Client: How does a nanobody cover a greasy patch of helices while accommodating the charges around it? My target is a TetR family transcriptional regulator C-terminal domain-containing protein from Streptomyces.

Target: MRGCPFLDAAAEYPDPDSAVHSCARDRKLLMLRLVTDLVTELGCREPAALAEQLVTLADGAAARARVLDDPEYGRHARAAAEILLDHARTGTG

Starting nanobody: QVKLQESGGGLVQPGGSLRLSCASSVPDLSKYVTGWYRQAPGKQRELVAGIFLAGLTIYADSVKGRFTISRDDAKNTVFLQMNSLTTEDTAVYYCNARQSSGDTYYNYWGQGTQVTVSS

Predicted structure:
Amino acid sequence: MRGCPFLDAAAEYPDPDSAVHSCARDRKLLMLRLVTDLVTELGCREPAALAEQLVTLADGAAARARVLDDPEYGRHARAAAEILLDHARTGTG
Amino acid sequence: QVKLQESGGGLVQPGGSLRLSCASSVPDLSKYVTGWYRQAPGKQRELVAGIFLAGLTIYADSVKGRFTISRDDAKNTVFLQMNSLTTEDTAVYYCNARQSSGDTYYNYWGQGTQVTVSS
């Protein structure tokens, strides 16, 4: 199982004032910024929106990998991310 | 103190393959945005490939389909498999890992490994 030690704990501690929830939220926002920087360096269009889509795919794949006991479920997120990245570099949008 | 150490560079003929490794002494590299960059003589350093989150990957157009980035979490190591090399791939290759935690921004670079594609 991969990820920040507190990433999955936020769903179990929904109180936004708890230290565990706050740490998980901060980790999510920091990763989003780093991914935004990465796609910006690559010259992708609309890097903030693309980064949001990429982190959403990754979080969904991680949740499904855990529940379905398929540690390679990330392959589906990678396939979808490829389409988004191709569009961001070659599309009109 | 060196946190990232690249290996696997060298001299290879056009059409050949190399596999670069980036061993990390920082714990849990999967929490980082990691990538391979390269710098050819007289050029700016450019992102070649990145791996982040649960194994999402991104590639520069110039290497897509030829290079594959991967991460082995048990070995805390990131790899770059480079196939179908051309002289345009000659450069020093650097491993990079970035993370923010609290008020601290971590941005680690390796020392680089030379890749030379030449007859």

Consultant: Initially, its CDR2 loop lies against nonpolar target residues such as Leu38 and Ala58, while binder Asp61, Lys64 and Arg98 pair with target Arg89, Asp86 and Glu41, respectively. Numbering is sequential along each chain, with no antibody scheme. All structures and outcomes here come from computation, not experiment.

Client: What about mutating the binder's tyrosine 59 to arginine? The tyrosine grazes target Leu42.

Consultant: The variant scores level with the parent sequence, meaning the best design so far, which stays unchanged. Arg59 forms a salt bridge with target Glu82 and a backbone hydrogen bond to Arg89, without evident benefit.

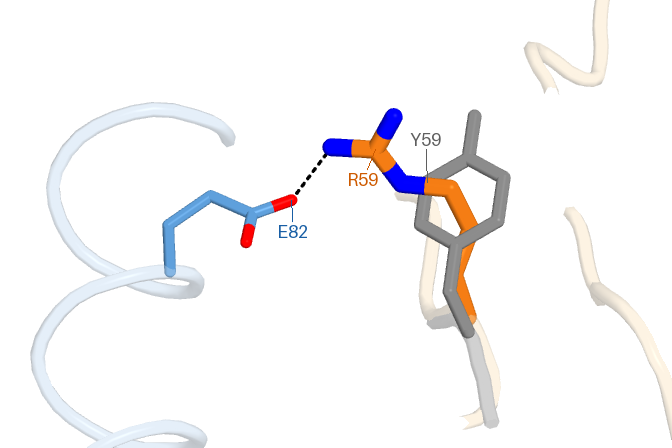
Tyrosine 59 to arginine beside target Glu82, with the old side chain gray, the new one orange and the target blue. Each close-up shows one of several predicted models, with close polar atoms joined by dashes; the discussion ignores those that don't recur across predictions.

Client: And alanine 54 to methionine, in CDR2? The alanine scarcely reaches target Ala58 and Arg78.

Consultant: This is more likely to bind, by the model, and becomes the parent sequence. Met54 nestles against target Ala58, Ala61, Ala62 and Gly74, with a backbone hydrogen bond to Arg78. Those small residues probably leave a hollow that a long, flexible side chain fills.

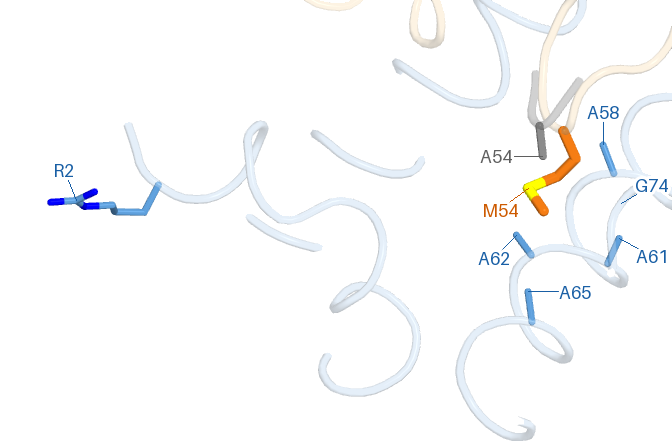
Alanine 54 to methionine among target Ala58, Ala61, Ala62 and Gly74.

Client: Serine 30 to glutamate? This CDR1 serine has no lasting target contact.

Consultant: It scores about the same and is not kept. Glutamate also finds no steady partner.

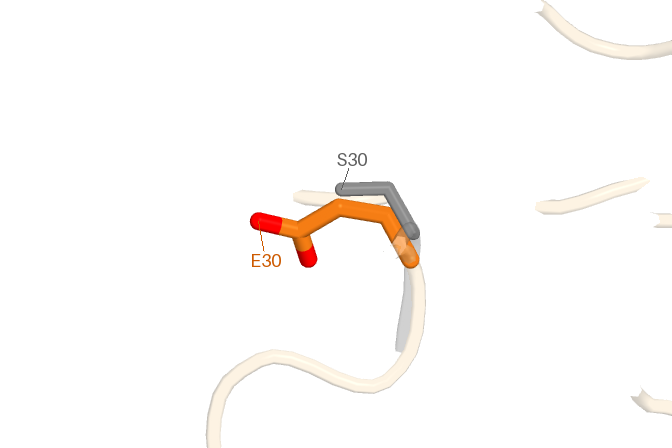
Serine 30 to glutamate, with no target residue close enough to draw.

Client: Leucine 56 to isoleucine? The leucine rests against target Leu54, Ala58, Ala77, Arg78 and Ala81.

Consultant: That scores above the parent sequence and is carried forward. Ile56 keeps those contacts except Leu54, and binder Leu53 loses target Val55. The contacts alone do not explain the gain.

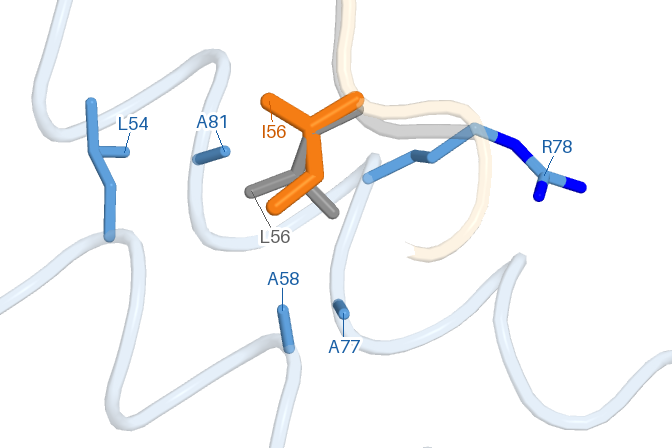
Leucine 56 to isoleucine near target Leu54, Ala58, Ala77, Arg78 and Ala81.

Client: Then isoleucine 56 to methionine, where isoleucine meets target Ala58, Ala77, Arg78 and Ala81?

Consultant: The two score alike, so isoleucine stays. Met56 adds target Leu54, and binder Leu53 gains target Val35, Leu54 and Val55. More contacts need not mean better predicted binding.

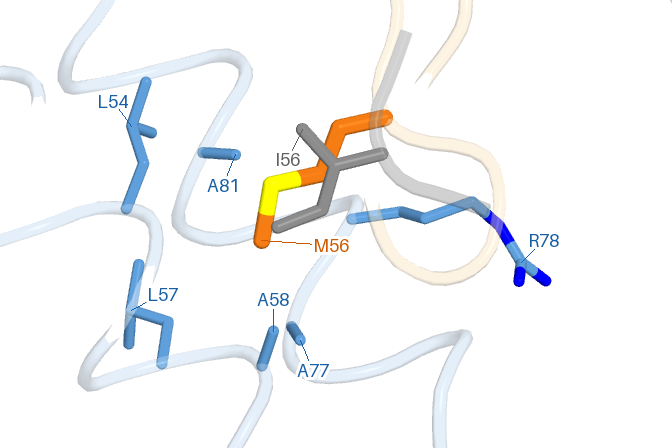
Isoleucine 56 to methionine near target Leu54, Ala58, Ala77 and Ala81.

Client: What about leucine 53 to glutamate, isoleucine 56 to leucine and tyrosine 105 to phenylalanine together? Leu53 touches target Met31 and Ala58, Ile56 occupies its alanine-rich patch, and Tyr105, in CDR3, brushes target Leu34.

Consultant: The combination scores below the parent sequence and is dropped. Glu53 keeps target Met31 but sits near negatively charged Asp59; Leu56 adds target Leu54, and Phe105 leans on target Leu34. Charge repulsion or undoing the earlier isoleucine gain could contribute.

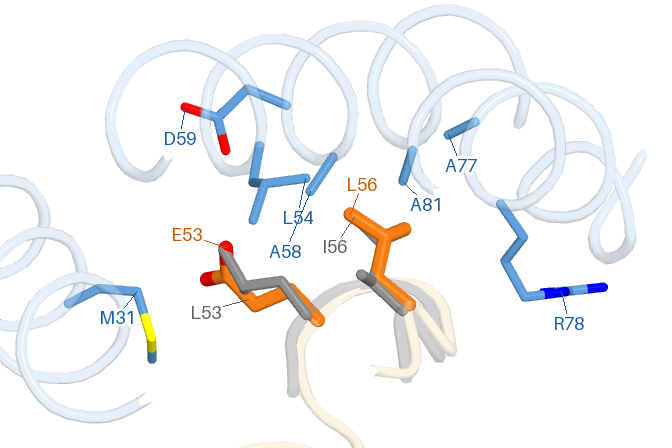
Isoleucine 56 to leucine and leucine 53 to glutamate, with target Met31, Leu54, Ala58 and Asp59.

Client: And phenylalanine 52 to isoleucine, leucine 53 to glutamate and isoleucine 58 to leucine? Phe52 contacts target Val35, Leu38 and Leu54; Leu53 meets target Met31 and Ala58; Ile58 covers target Leu38, Leu42 and Leu85.

Consultant: By the model, this variant is more likely to bind, and all three mutations enter the parent sequence. Ile52 retains only target Val35, Leu58 keeps its predecessor's partners, and Glu53 loses its packing and lies near target Asp59. The nonpolar pair may fit well enough to offset that repulsion, but no mutation can be credited individually.

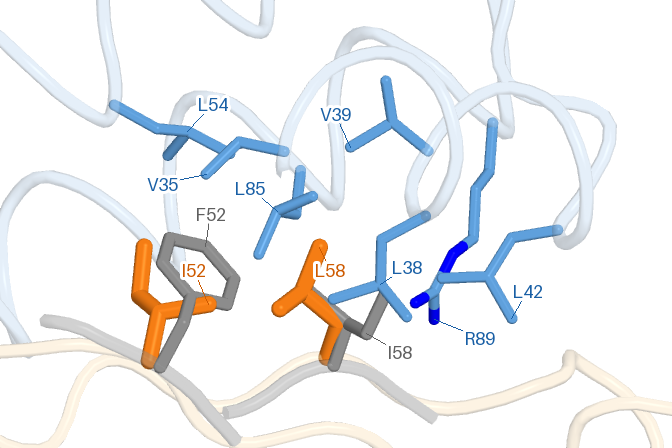
Isoleucine 58 to leucine and phenylalanine 52 to isoleucine, with target Val35, Leu38, Leu42 and Leu85.

Client: Tyrosine 105 to valine? The ring now lies against target Leu34.

Consultant: The score hardly moves, and tyrosine stays. Valine only skims Leu34, suggesting that this contact matters little.

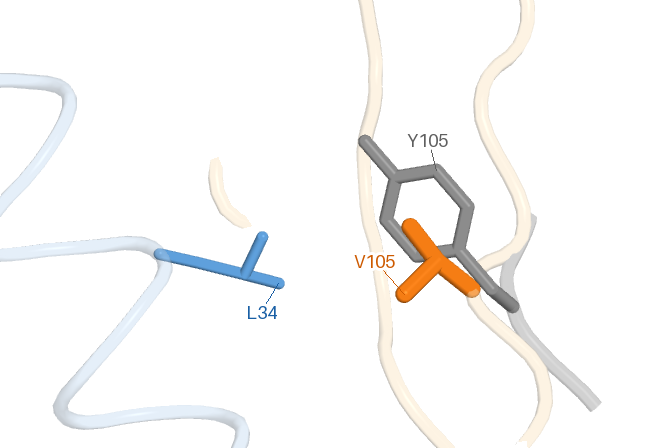
Tyrosine 105 to valine beside target Leu34.

Client: What does serine 30 to glutamate do in this parent sequence, where serine still lacks a target partner?

Consultant: Again it scores level and is left out. Glutamate makes no stable contact here either.

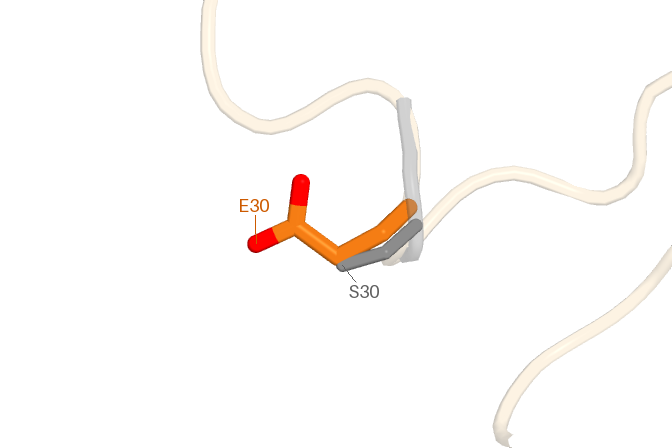
Serine 30 to glutamate, with no target residue within drawing range.

Client: Isoleucine 56 to glutamate? The isoleucine still sits against target Ala58, Ala77, Arg78 and Ala81.

Consultant: This is far less likely to bind, by the model, and is discarded. Glu56 keeps those neighbors and hydrogen-bonds to the backbone of Ala58. That probably cannot repay the cost of stripping water from a charge in a largely nonpolar patch.

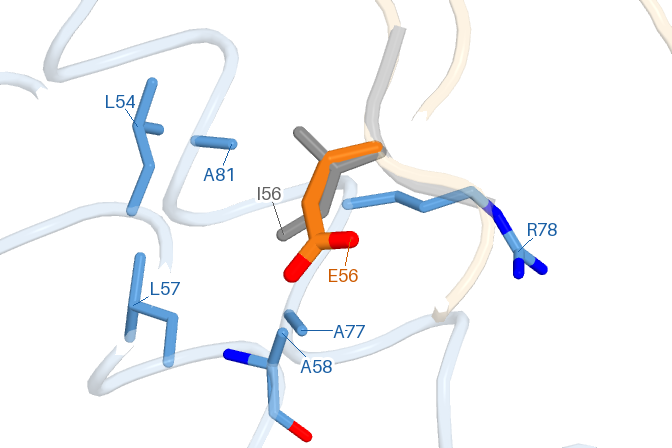
Isoleucine 56 to glutamate among target Ala58, Ala77, Arg78 and Ala81.

Client: Serine 101 to proline, in CDR3? The serine just reaches target Met1.

Consultant: It scores on a par with the parent sequence, which stands. Proline has no persistent contact, and small packing shifts elsewhere appear unimportant.

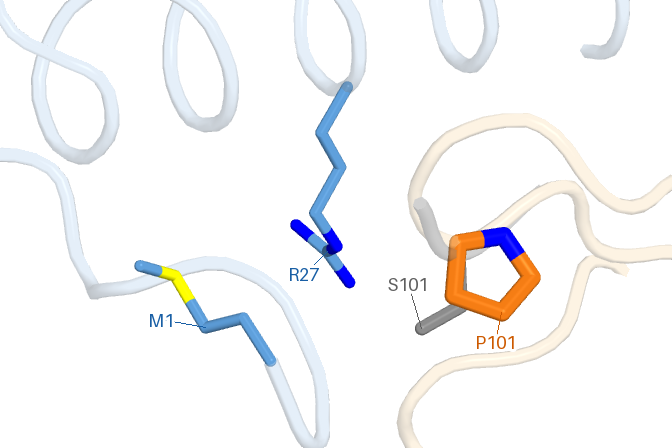
Serine 101 to proline near target Met1 and Arg27.

Client: How about valine 33 to glycine, threonine 57 to alanine and arginine 98 to glutamate? Val33, in CDR1, contacts target Leu34 and Leu38, and Thr57 grazes target Leu85. Arg98, in CDR3, touches target Leu34 and pairs with Glu41.

Consultant: The variant scores far below the parent sequence and is dropped. Gly33 hardly reaches target Leu34, Ala57 remains marginal, and Glu98 keeps Leu34 without the salt bridge. Lost packing and an acid placed near target Glu41 are both plausible causes.

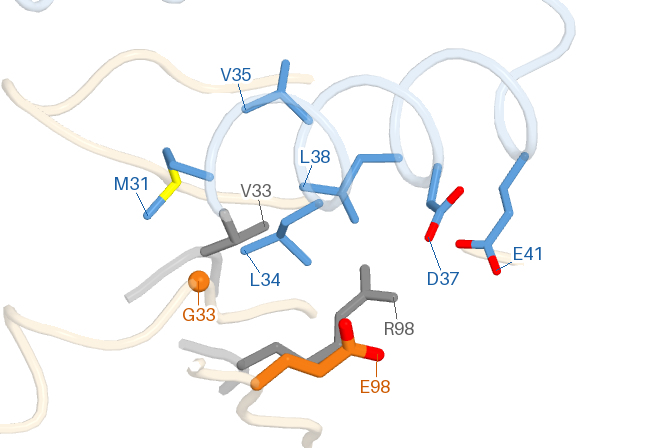
Arginine 98 to glutamate and valine 33 to glycine, with target Leu34, Leu38 and Glu41.

Client: Tyrosine 105 to glycine, removing the ring that meets target Leu34?

Consultant: Binding is about as likely, by the model, so the parent sequence stays. Glycine holds no contact, further suggesting that the ring is dispensable.

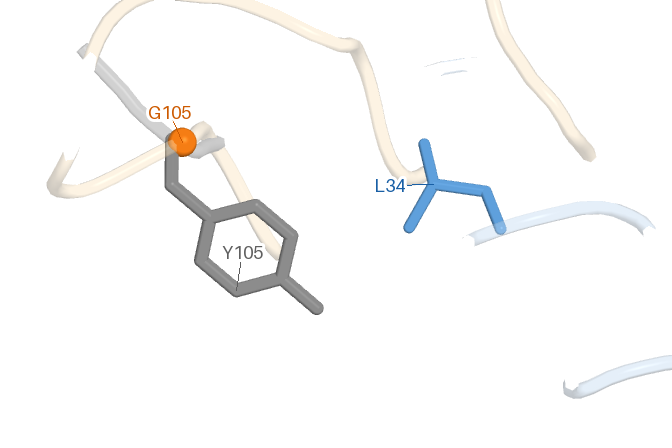
Tyrosine 105 to glycine beside target Leu34.

Client: Glutamine 99 to leucine, serine 101 to asparagine and tyrosine 105 to alanine? Gln99 brushes target Met31 and Leu34, Ser101 brushes target Met1, and Tyr105 rests on target Leu34.

Consultant: Together they score much the same, and none is kept. Leu99 makes only glancing contacts, Asn101 meets target Gly3, and Ala105 loses contact. This stretch of CDR3 seems tolerant.

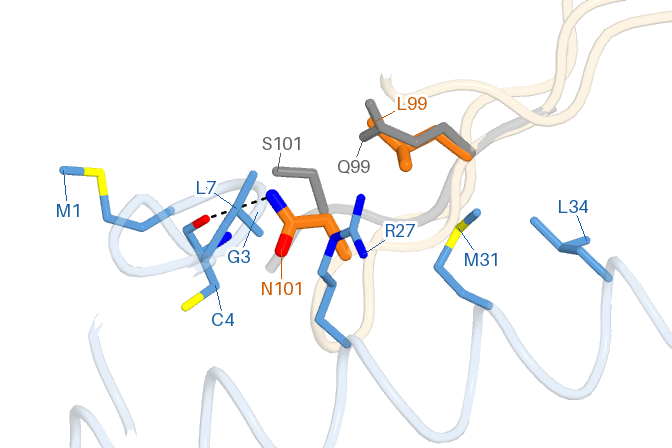
Serine 101 to asparagine and glutamine 99 to leucine, with target Met1, Gly3, Met31 and Leu34.

Client: Aspartate 28 to serine, arginine 98 to leucine and serine 101 to proline? Asp28 has no steady partner, Arg98 engages target Leu34 and Glu41, and Ser101 skims target Met1.

Consultant: That set scores below the parent sequence and is not adopted. Leu98 keeps target Leu34 but loses the salt bridge, while Ser28 and Pro101 make no lasting contact. Proline alone is neutral, so losing arginine is the likeliest cause, though it is not isolated.

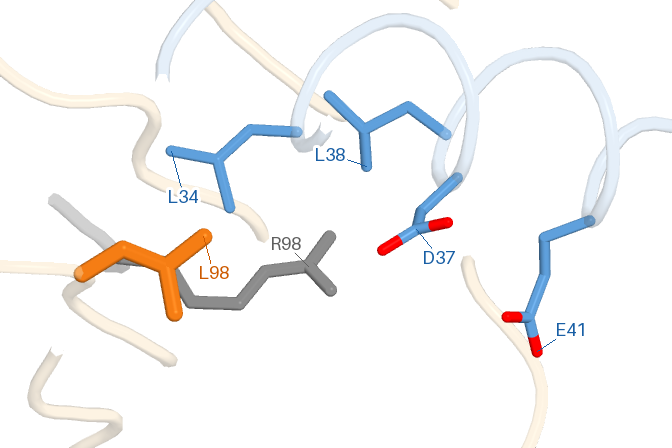
Arginine 98 to leucine near target Leu34, Asp37, Leu38 and Glu41.

Client: Glycine 50 to serine, in CDR2? The glycine lightly touches target Leu38.

Consultant: They score about equally, and glycine remains. Ser50 settles against Leu38, while binder Arg98 loses its salt bridge to target Glu41. Either new packing compensates, or that bridge is not essential.

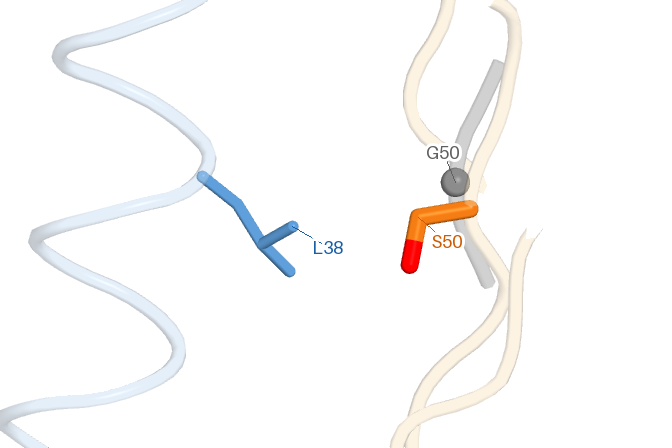
Glycine 50 to serine beside target Leu38.

Client: Leucine 58 to glutamate? The leucine lies among target Leu38, Leu42 and Leu85.

Consultant: By the model, this variant is far less likely to bind, so leucine stays. No reliable bound arrangement emerges, leaving the new contacts unknown. A charge presumably fits poorly among those leucines.

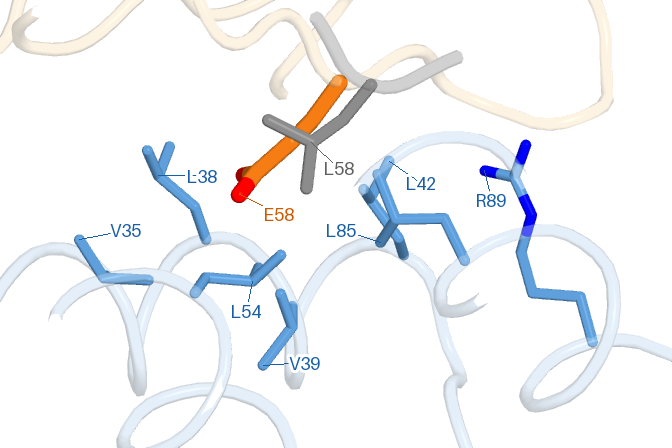
Leucine 58 to glutamate with target Leu38, Leu42 and Leu85.

Client: Which design comes out best overall?

Consultant: The one combining phenylalanine 52 to isoleucine, leucine 53 to glutamate, alanine 54 to methionine, leucine 56 to isoleucine and isoleucine 58 to leucine. It scores far above the start, with a confidently predicted interface.

Final nanobody: QVKLQESGGGLVQPGGSLRLSCASSVPDLSKYVTGWYRQAPGKQRELVAGIIEMGITLYADSVKGRFTISRDDAKNTVFLQMNSLTTEDTAVYYCNARQSSGDTYYNYWGQGTQVTVSS

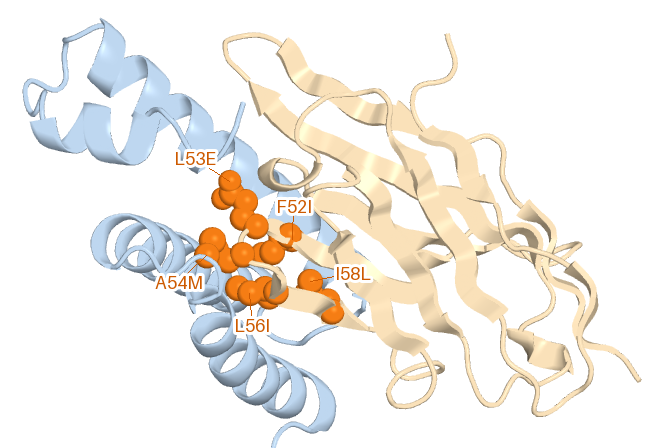
The final complex, with the target pale blue, the binder pale orange and the mutated side chains as orange spheres.

Client: So what does this target want from a binder?

Consultant: The predictions favor a mostly nonpolar CDR2 face: methionine at 54 against the target's alanines and Gly74, isoleucine or methionine at 56, and an aliphatic side chain such as leucine at 58 against the target's leucines. Binder Ile52 and Glu53 are supported only in combination with Leu58.

They also favor retaining binder Val33 over target Leu34 and Leu38, and binder Arg98 near target Glu41, although that evidence comes from combined mutations. Binder positions 30, 50, 59, 101 and 105 tolerate the substitutions discussed without gaining from them. Above all, the predictions favor keeping glutamate out of binder positions 56 and 58.